Nanobody design against a bacterial ribosome hibernation promoting factor

Our target is ribosome hibernation promoting factor, a bacterial protein that helps keep idle ribosomes inactive. Its site combines a β-sheet edge with a neighbouring arginine-rich helix.

Target sequence: MNLQIQSHDFALTEGLRQHVETRLACALNHGQEVVTRIVVRLADVNGPRGGEDKSCSIEVRIKGAPALVVEDTQSDLYVAVDRASGRIGRTLDRYLARRREAAMPAASQQPSPAEERP

Starting nanobody: QVQLQESGGGTVQPGGSLKLSCSAAPELYRSSHFFGWFRQAPGQEREFVAGILWFGGSTYYADSVKGRFTISRDNAMNAVYLQMNSVKAEDTAVYYCAAAREGVIVGQPDGGDYWGQGTQVTVSS

Folding the sequences together gives this model.
């Protein structure tokens, strides 16, 4: 899994790097065979509620597919990483589910109970 | 009900410019991290045009519009814009603003959780 971590305006400590690596390994476990690149961007931004000024965005490149992208902002960067990692994992799950449905013949994709909500 | 509202649509000559705006309820800006523009011409599938991460500002573009369109946001005004330059006949479509809370599969035709009603852009001589 090709992981690039970018930090803007603060140092990327070894502890933070390890936390990001651990959380993404867990969140993206279901997609290891298809994920080709991960870019994590950590930044200090002006949050709309004051004090929520740490952001984590995660971009995941998938073989033969468009990118998956999430972002979260929190007062604590470790929390921002945790939440963004959860979002990217759920986003990957939605992508994989849609890929399974697209692989089914159109005649067998009957109007069934929705597997995802829009 | 309508949590996103597009404006700025209209008729423009080929090679001209047009700026679209998207406004959203304040609660939506606090809960959504990705905003995007999509378009749909009659008889065609909806397609992704451009997207932006609300807080970090990273931008994404469909290949068909790179270099001609620019997405931007104004955090103070709670607005997202699409500047359309060097427009072509194939840009004629209804343009939709969309927002996503969880995450986005960039380039998918239904990549948002919330959608506006759309604004018509017509490129004609």
């Amino acid at each position: 899994m090709n992981l690039q971590i970018q930090s803007h305006d603060f140092a990327l400590t070894e502890g933070l790097r390890q936390h990001v690596e651990t959380r993404l390994a867990c969140a993206l476990n279901h997609g290891q065979e298809v994920v080709t690149r991960i870019v994590v961007r950590l930044a200090d931004v002006n949050g709309p509620r004051g004090g929520e000024d740490k952001s984590c965005s995660i971009e995941v490149r998938i073989k033969g597919a468009p990118a998956l992208v999430v972002e979260d902002t929190q007062s604590d960067l470790y929390v921002a990483v945790d939440r963004a990692s959860g979002r990217i994992g759920r986003t990957l799950d939605r992508y994989l589910a849609r890929r399974r449905e697209a692989a089914m013949p159109a005649a067998s994709q009957q109007p069934s109970p929705a597997e995802e909500r829009p | 009900q309508v949590q996103l509202q597009e404006s700025g649509g209209g008729t423009v000559q080929p090679g001209g410019s047009l700026k679209l705006s998207c406004s959203a309820a304040p609660e939506l800006y606090r809960s959504s991290h990705f905003f995007g523009w999509f378009r749909q011409a009659p008889g065609q599938e909806r397609e992704f045009v451009a997207g932006i991460l609300w807080f970090g500002g990273s931008t994404y573009y469909a290949d068909s519009v790179k270099g001609r369109f620019t997405i931007s946001r104004d955090n103070a005004m709670n607005a997202v814009y699409l500047q359309m330059n060097s427009v072509k006949a194939e840009d004629t479509a209804v343009y939709y603003c969309a927002a996503a809370r969880e995450g986005v599969i960039v380039g998918q035709p239904d990549g948002g959780d919330y959608w506006g009603q759309g604004t018509q852009v017509t490129v004609s001589s």

Every structure and outcome here comes from computation, and no affinity has been measured. Residues are numbered sequentially along each chain, without an antibody numbering scheme.

At the start, the binder's CDR3 loop pairs its backbone with target A67 and V69 and reaches the helix at R87, R90, R94 and R98. CDR1 and CDR2 gather around target E71. Each round changes the binder and compares it with the parent sequence, the best design so far.

Round 1. Could V106W, in CDR3, cost the binder some of its grip on the target?

Prediction: Yes, the grip loosens sharply. The parent's valine shares a backbone hydrogen bond with target A67 and rests against A67 and V69. With tryptophan, no reliable binding arrangement emerges, perhaps because the large ring crowds the paired backbones. Valine stays.

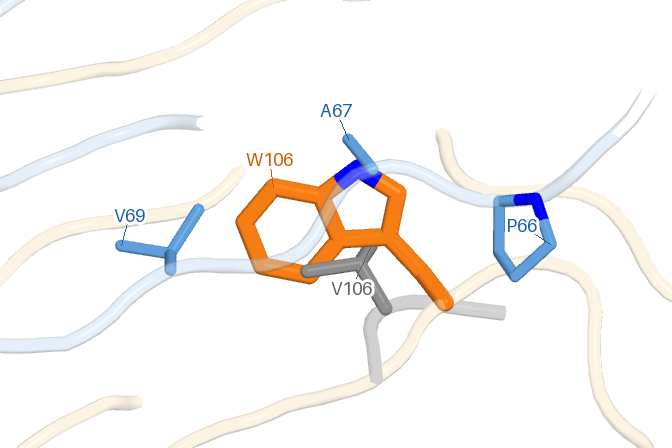
V106W beside target P66, A67 and V69, with the old side chain gray, the new one orange and target residues blue, as in every close-up. Each close-up shows one of several predicted models, with close polar atoms joined by dashes; the description keeps to bonds found in a majority of the models.

Round 2. Does S58G, in CDR2, make the binder–target association less stable?

Prediction: No, stability is about the same. Serine only grazes target R41, and glycine makes no lasting contact, so there seems little to lose. Elsewhere, binder F34 meets target V69 and binder E102 gains a salt bridge to target R87, without evident benefit. We keep the parent sequence.

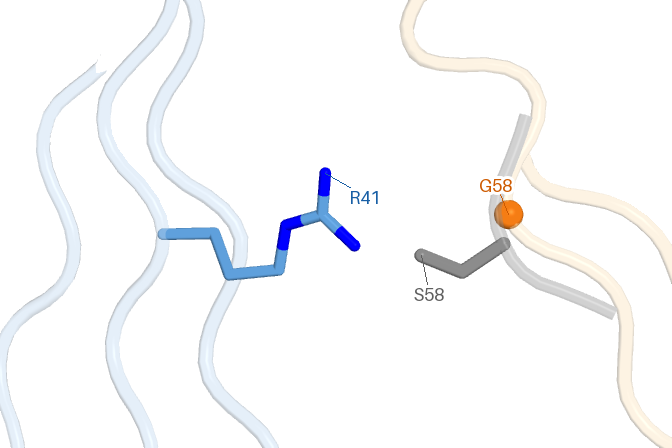
S58G near target R41.

Round 3. How would L53I, in CDR2, change the interaction with the target?

Prediction: It likely wouldn't change it. Both side chains lie against target V69 and E71, as suits hydrophobic residues of equal size. Binder H33 adjusts its contacts around target E71, and binder E102 again reaches target R87. Leucine is retained.

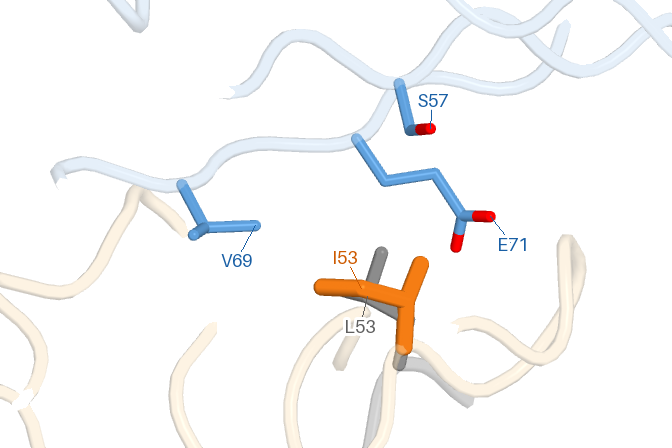
L53I with target S57, V69 and E71.

Round 4. Does R101W, in CDR3, disrupt the binder's association with the target?

Prediction: No, association is essentially unaffected. Either residue hydrogen-bonds to target R87 through its backbone, which may explain why such different side chains are tolerated. Binder H33 and F55 lose some contact with target E71, while binder E102 settles against target R90. The change is not carried forward.

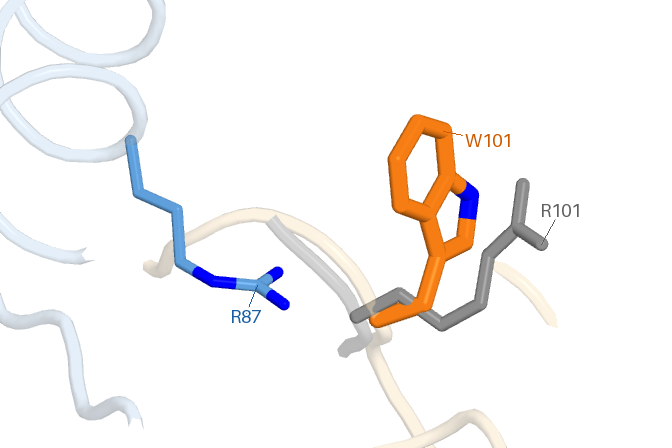
R101W beside target R87.

Round 5. Could E102L and V106T together, both in CDR3, cost the binder some of its grip?

Prediction: Yes, the grip loosens greatly. Leucine gives up glutamate's salt bridge to target R90 and only brushes V70, E71 and R87. Threonine keeps the backbone pairing with target A67 and adds a hydrogen bond there, but loses valine's nonpolar contacts. Binder Y60 also loses its hydrogen bond to target E59. Either change could be responsible, and neither is kept.

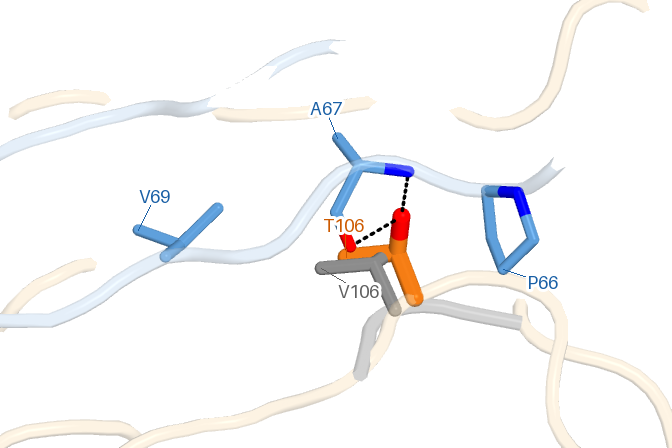
V106T with target P66, A67 and V69.

Round 6. Does combining E102R with G103Y, in CDR3, make the association less stable?

Prediction: Yes, it becomes far less stable. The parent's glutamate pairs with target R90, and its glycine backbone hydrogen-bonds to target R94. The variant cannot be placed with confidence. A positive charge among arginines and a ring where there was no side chain are both plausible causes. The parent sequence stands.

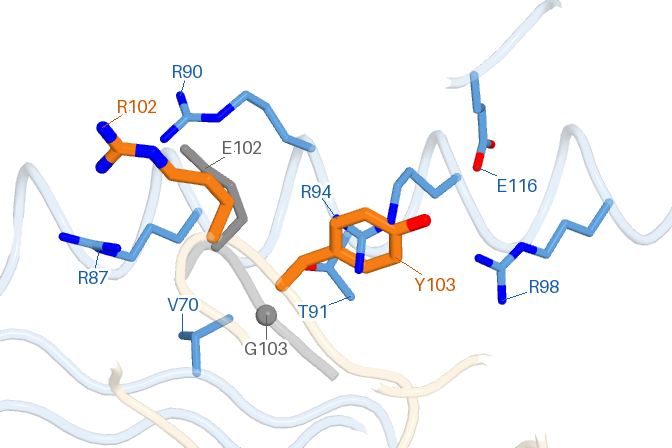
E102R and G103Y, laid onto the earlier design's pose, with target R87, R90, T91 and R94 among the residues drawn.

Round 7. How would L53G with Y60P, both in CDR2, change the interaction?

Prediction: It would weaken it greatly. Leucine covers target V69 and E71, whereas glycine scarcely reaches E71. Tyrosine lies over target E59 and V69 and hydrogen-bonds to E59, whereas proline only skims V69. Binder H33 and F55 also lose hydrogen bonds to target E71. New contacts from binder H33 and F34 apparently cannot compensate, and both changes are dropped.

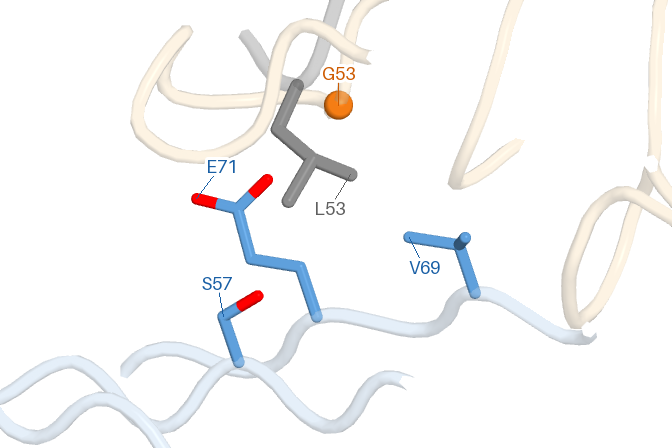
L53G with target S57, V69 and E71.

Round 8. Does I105D together with D110F, in CDR3, disrupt the association?

Prediction: Yes, it is severely disrupted. In the parent, isoleucine nestles among target L68, Y95 and R98, and aspartate forms a salt bridge with R98. The variant finds no dependable position. Putting charge in a largely nonpolar niche could be costly, as could removing the salt bridge, and we cannot separate the two. Neither change stays.

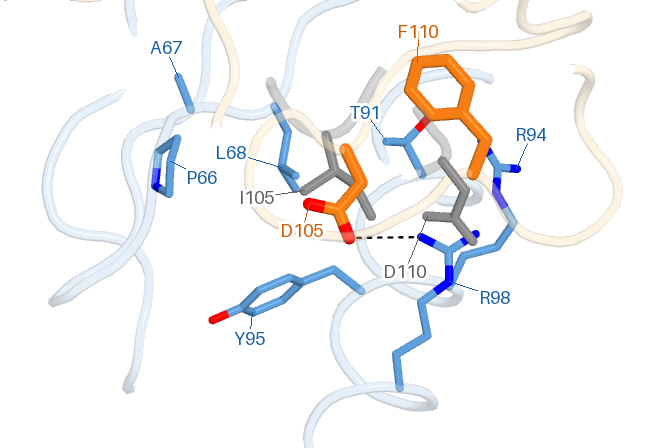
I105D and D110F with target residues including L68, R94, Y95 and R98.

Round 9. Could F55V in CDR2, with D110E in CDR3, cost the binder some of its grip?

Prediction: No, the grip tightens. Valine keeps the contact and backbone hydrogen bond with target E71, exchanging phenylalanine's contacts with P48 and T73 for V45. The longer glutamate lies along target R98 and forms salt bridges with both R94 and R98, where aspartate reached only R98. Binder E102 also gains target R87. Better charge pairing may help, but neither change is tested alone. Both enter the parent sequence.

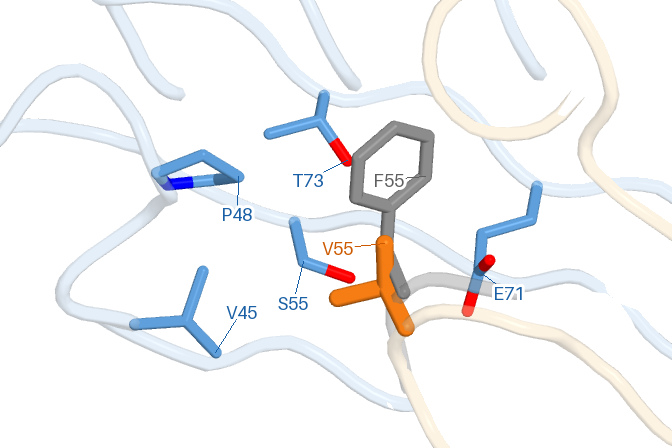
F55V with target V45, P48, S55, E71 and T73.

Round 10. Does G107S, in CDR3, make the association less stable?

Prediction: Yes, far less stable. Glycine has no lasting target contact, yet the serine variant has no convincing bound arrangement. Contacts do not explain this. The loop may need a backbone shape that glycine adopts more easily, and glycine remains.

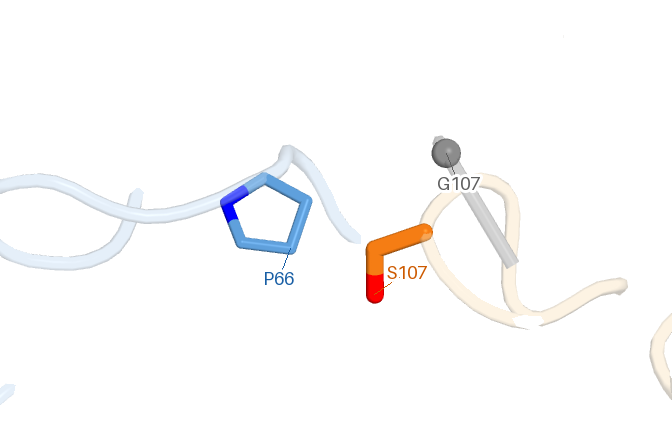
G107S, laid onto the earlier design's pose, near target P66.

Round 11. How would G103N, in CDR3, change the interaction?

Prediction: It would weaken it greatly. Glycine's backbone hydrogen-bonds to target R94, and with asparagine the binder's placement becomes uncertain. Tyrosine here was also part of a poor variant, so the position may lack room for a side chain or need glycine's flexibility. We keep glycine.

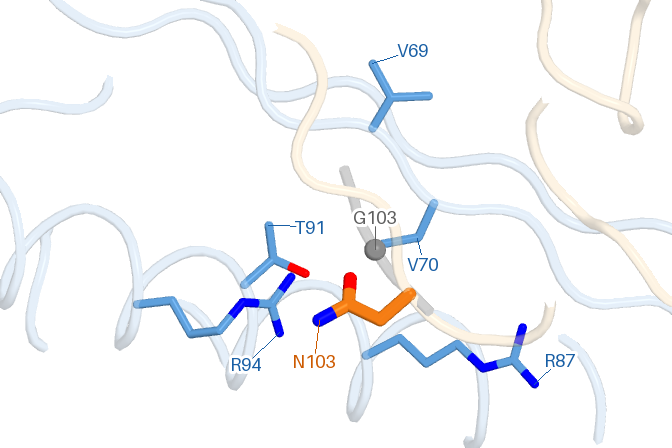
G103N, laid onto the earlier design's pose, with target V69, V70, R87, T91 and R94.

Round 12. Does L53Y with Y60F, both in CDR2, disrupt the association?

Prediction: Yes, severely. The parent's leucine touches target V69 and E71, while its tyrosine touches V69 and hydrogen-bonds to E59. No trustworthy complex emerges for the variant. A ring may be too bulky at 53, and phenylalanine lacks the hydroxyl for bonding to E59, so the cause stays open. Both changes are set aside.

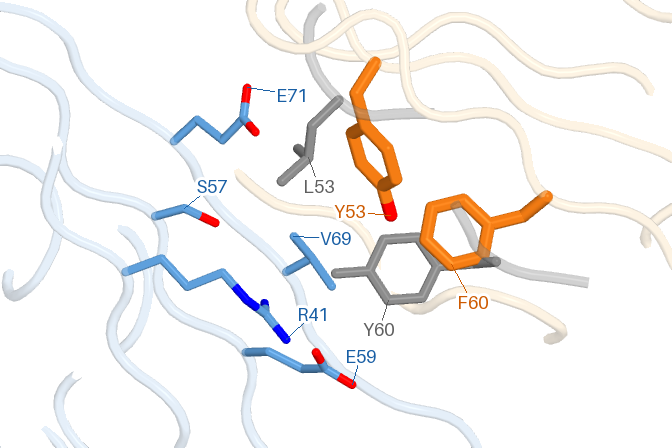
L53Y and Y60F with target R41, S57, E59, V69 and E71.

Round 13. Could V106L, in CDR3, cost the binder some of its grip?

Prediction: Yes, the grip loosens sharply. Leucine keeps valine's backbone bond to target A67 and its contacts with A67 and V69, so the contacts offer no explanation. Taken with the tryptophan and threonine variants, this suggests a preference for a side chain that is at once small, nonpolar and branched near the backbone. Valine stays.

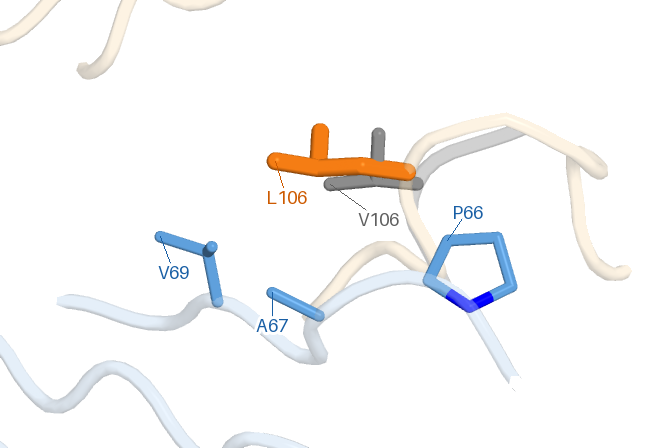
V106L with target P66, A67 and V69.

Round 14. Does E102P, in CDR3, make the association less stable?

Prediction: Yes, much less stable. Glutamate now forms salt bridges with target R87 and R90, and the proline variant has no well-defined place on the target. Every replacement tried here removes the negative charge, which suggests that it matters, although proline may also distort the loop. Glutamate is retained.

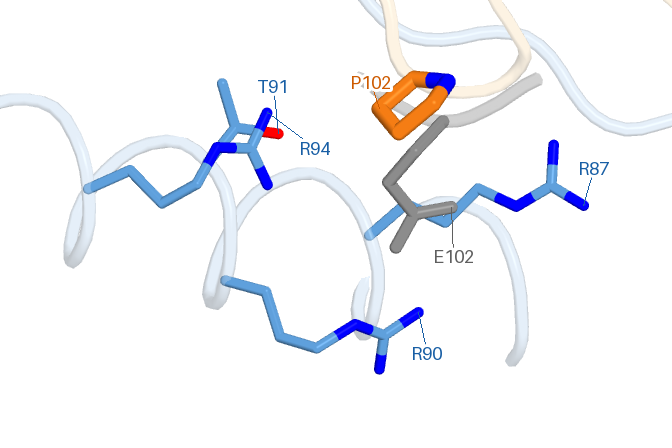
E102P, laid onto the earlier design's pose, with target R87, R90, T91 and R94.

Round 15. How would G111D, in CDR3, change the interaction?

Prediction: It would strengthen it. Glycine makes no lasting contact, whereas aspartate forms salt bridges with target R94 and R98. Binder E110 lets go of R98, and binder I105 gains contact with it. Position 111 seems a better place from which to offer these arginines a negative charge. G111D joins the parent sequence.

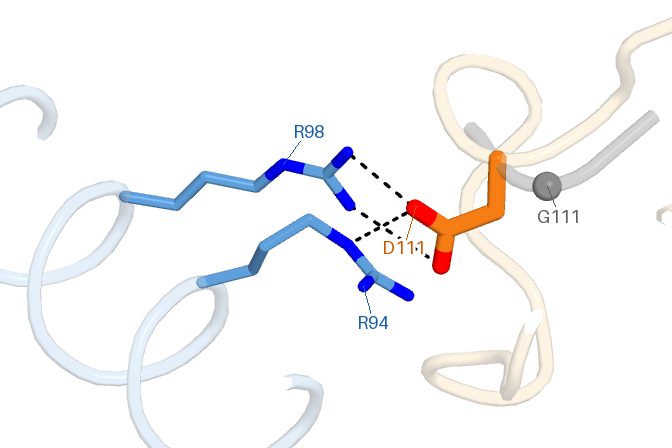
G111D with target R94 and R98.

Round 16. Does G56F, in CDR2, disrupt the association?

Prediction: No, association is promoted. Glycine offers only a backbone hydrogen bond to target E71. Phenylalanine preserves it and lays its ring against target H8, R41, L42, A43, S55, C56, S57 and E71. Covering this stretch of sheet probably outweighs the contact that binder V55 loses with target V45. G56F is carried forward.

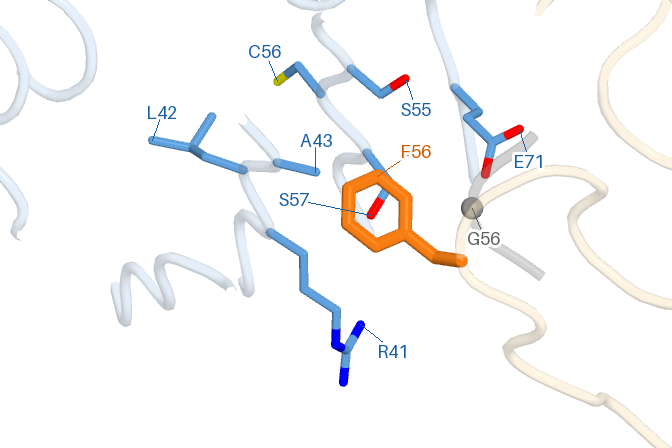
G56F with target R41, L42, A43, S55, C56, S57 and E71.

Round 17. Could L53D, in CDR2, cost the binder some of its grip?

Prediction: Yes, the grip loosens greatly. Leucine rests on target V69 and E71, while the aspartate variant cannot be reliably positioned. A carboxylate probably suits neither the nonpolar valine nor the like-charged glutamate. Only the similar isoleucine has matched leucine here, and leucine stays.

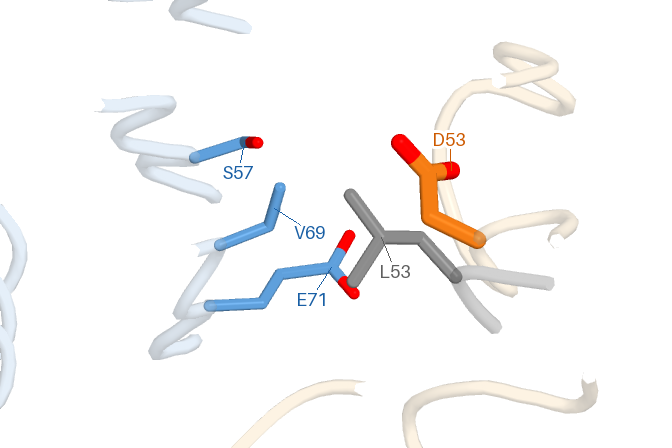
L53D with target S57, V69 and E71.

Round 18. Does Q108Y, in CDR3, make the association less stable?

Prediction: No, stability is about the same. Glutamine lies against target R98 and hydrogen-bonds to it. Tyrosine keeps the contact without the bond, so either that bond adds little or the ring makes up for it. The parent sequence is unchanged.

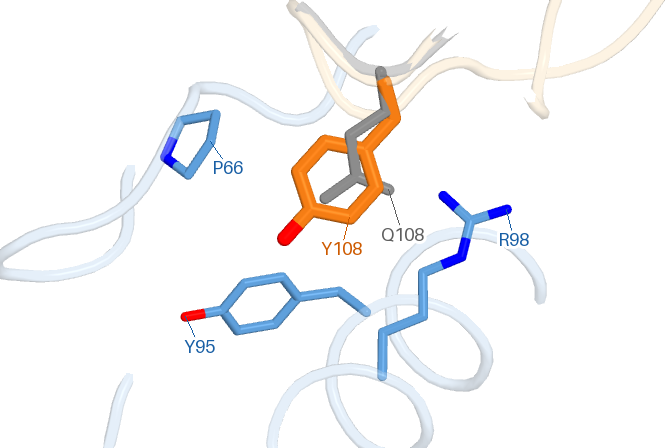
Q108Y with target P66, Y95 and R98.

The best design overall comes from round 16 and carries F55V, G56F, D110E and G111D. It is predicted to bind far better than the starting nanobody, with a confidently modelled interface.

Final nanobody: QVQLQESGGGTVQPGGSLKLSCSAAPELYRSSHFFGWFRQAPGQEREFVAGILWVFGSTYYADSVKGRFTISRDNAMNAVYLQMNSVKAEDTAVYYCAAAREGVIVGQPEDGDYWGQGTQVTVSS

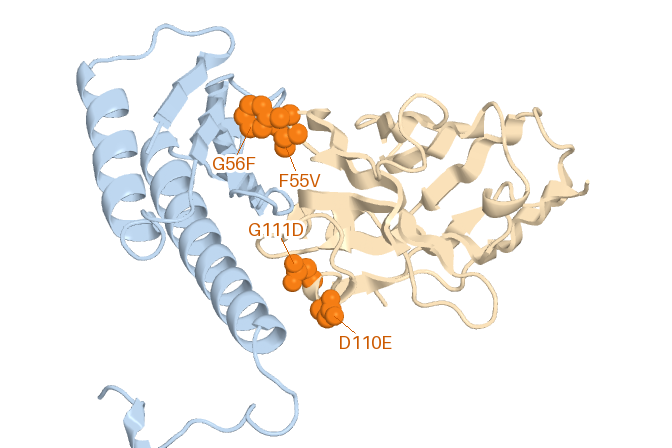
The whole final complex, with the target pale blue, the binder pale orange and the side chains that differ from the start as orange spheres.

What, then, does this target want from a binder? Along the sheet edge, the predictions favor backbone pairing of binder V104 and V106 with target V69 and A67, with valine itself at 106. Against the helix, they favor acidic residues at binder 102, facing target R87 and R90, and at 111, facing R94 and R98. Hydrophobic binder I105 sits beside target L68 and Y95.

In CDR2, the predictions favor leucine or isoleucine at 53 and phenylalanine at 56, spread across the target's sheet. Binder Y60 supplies a ring over target V69 and a hydrogen bond to E59, although it and I105 are changed only in pairs. Likewise, V55 and E110 are supported only together. Binder positions 58, 101 and 108 tolerate the replacements tried.

The predictions argue against enlarging binder 106, putting a negative charge at 53, removing the acid at 102, or replacing the glycines at 103 and 107. Each glycine needs its own test, since those at 56 and 111 give way to side chains that improve predicted binding.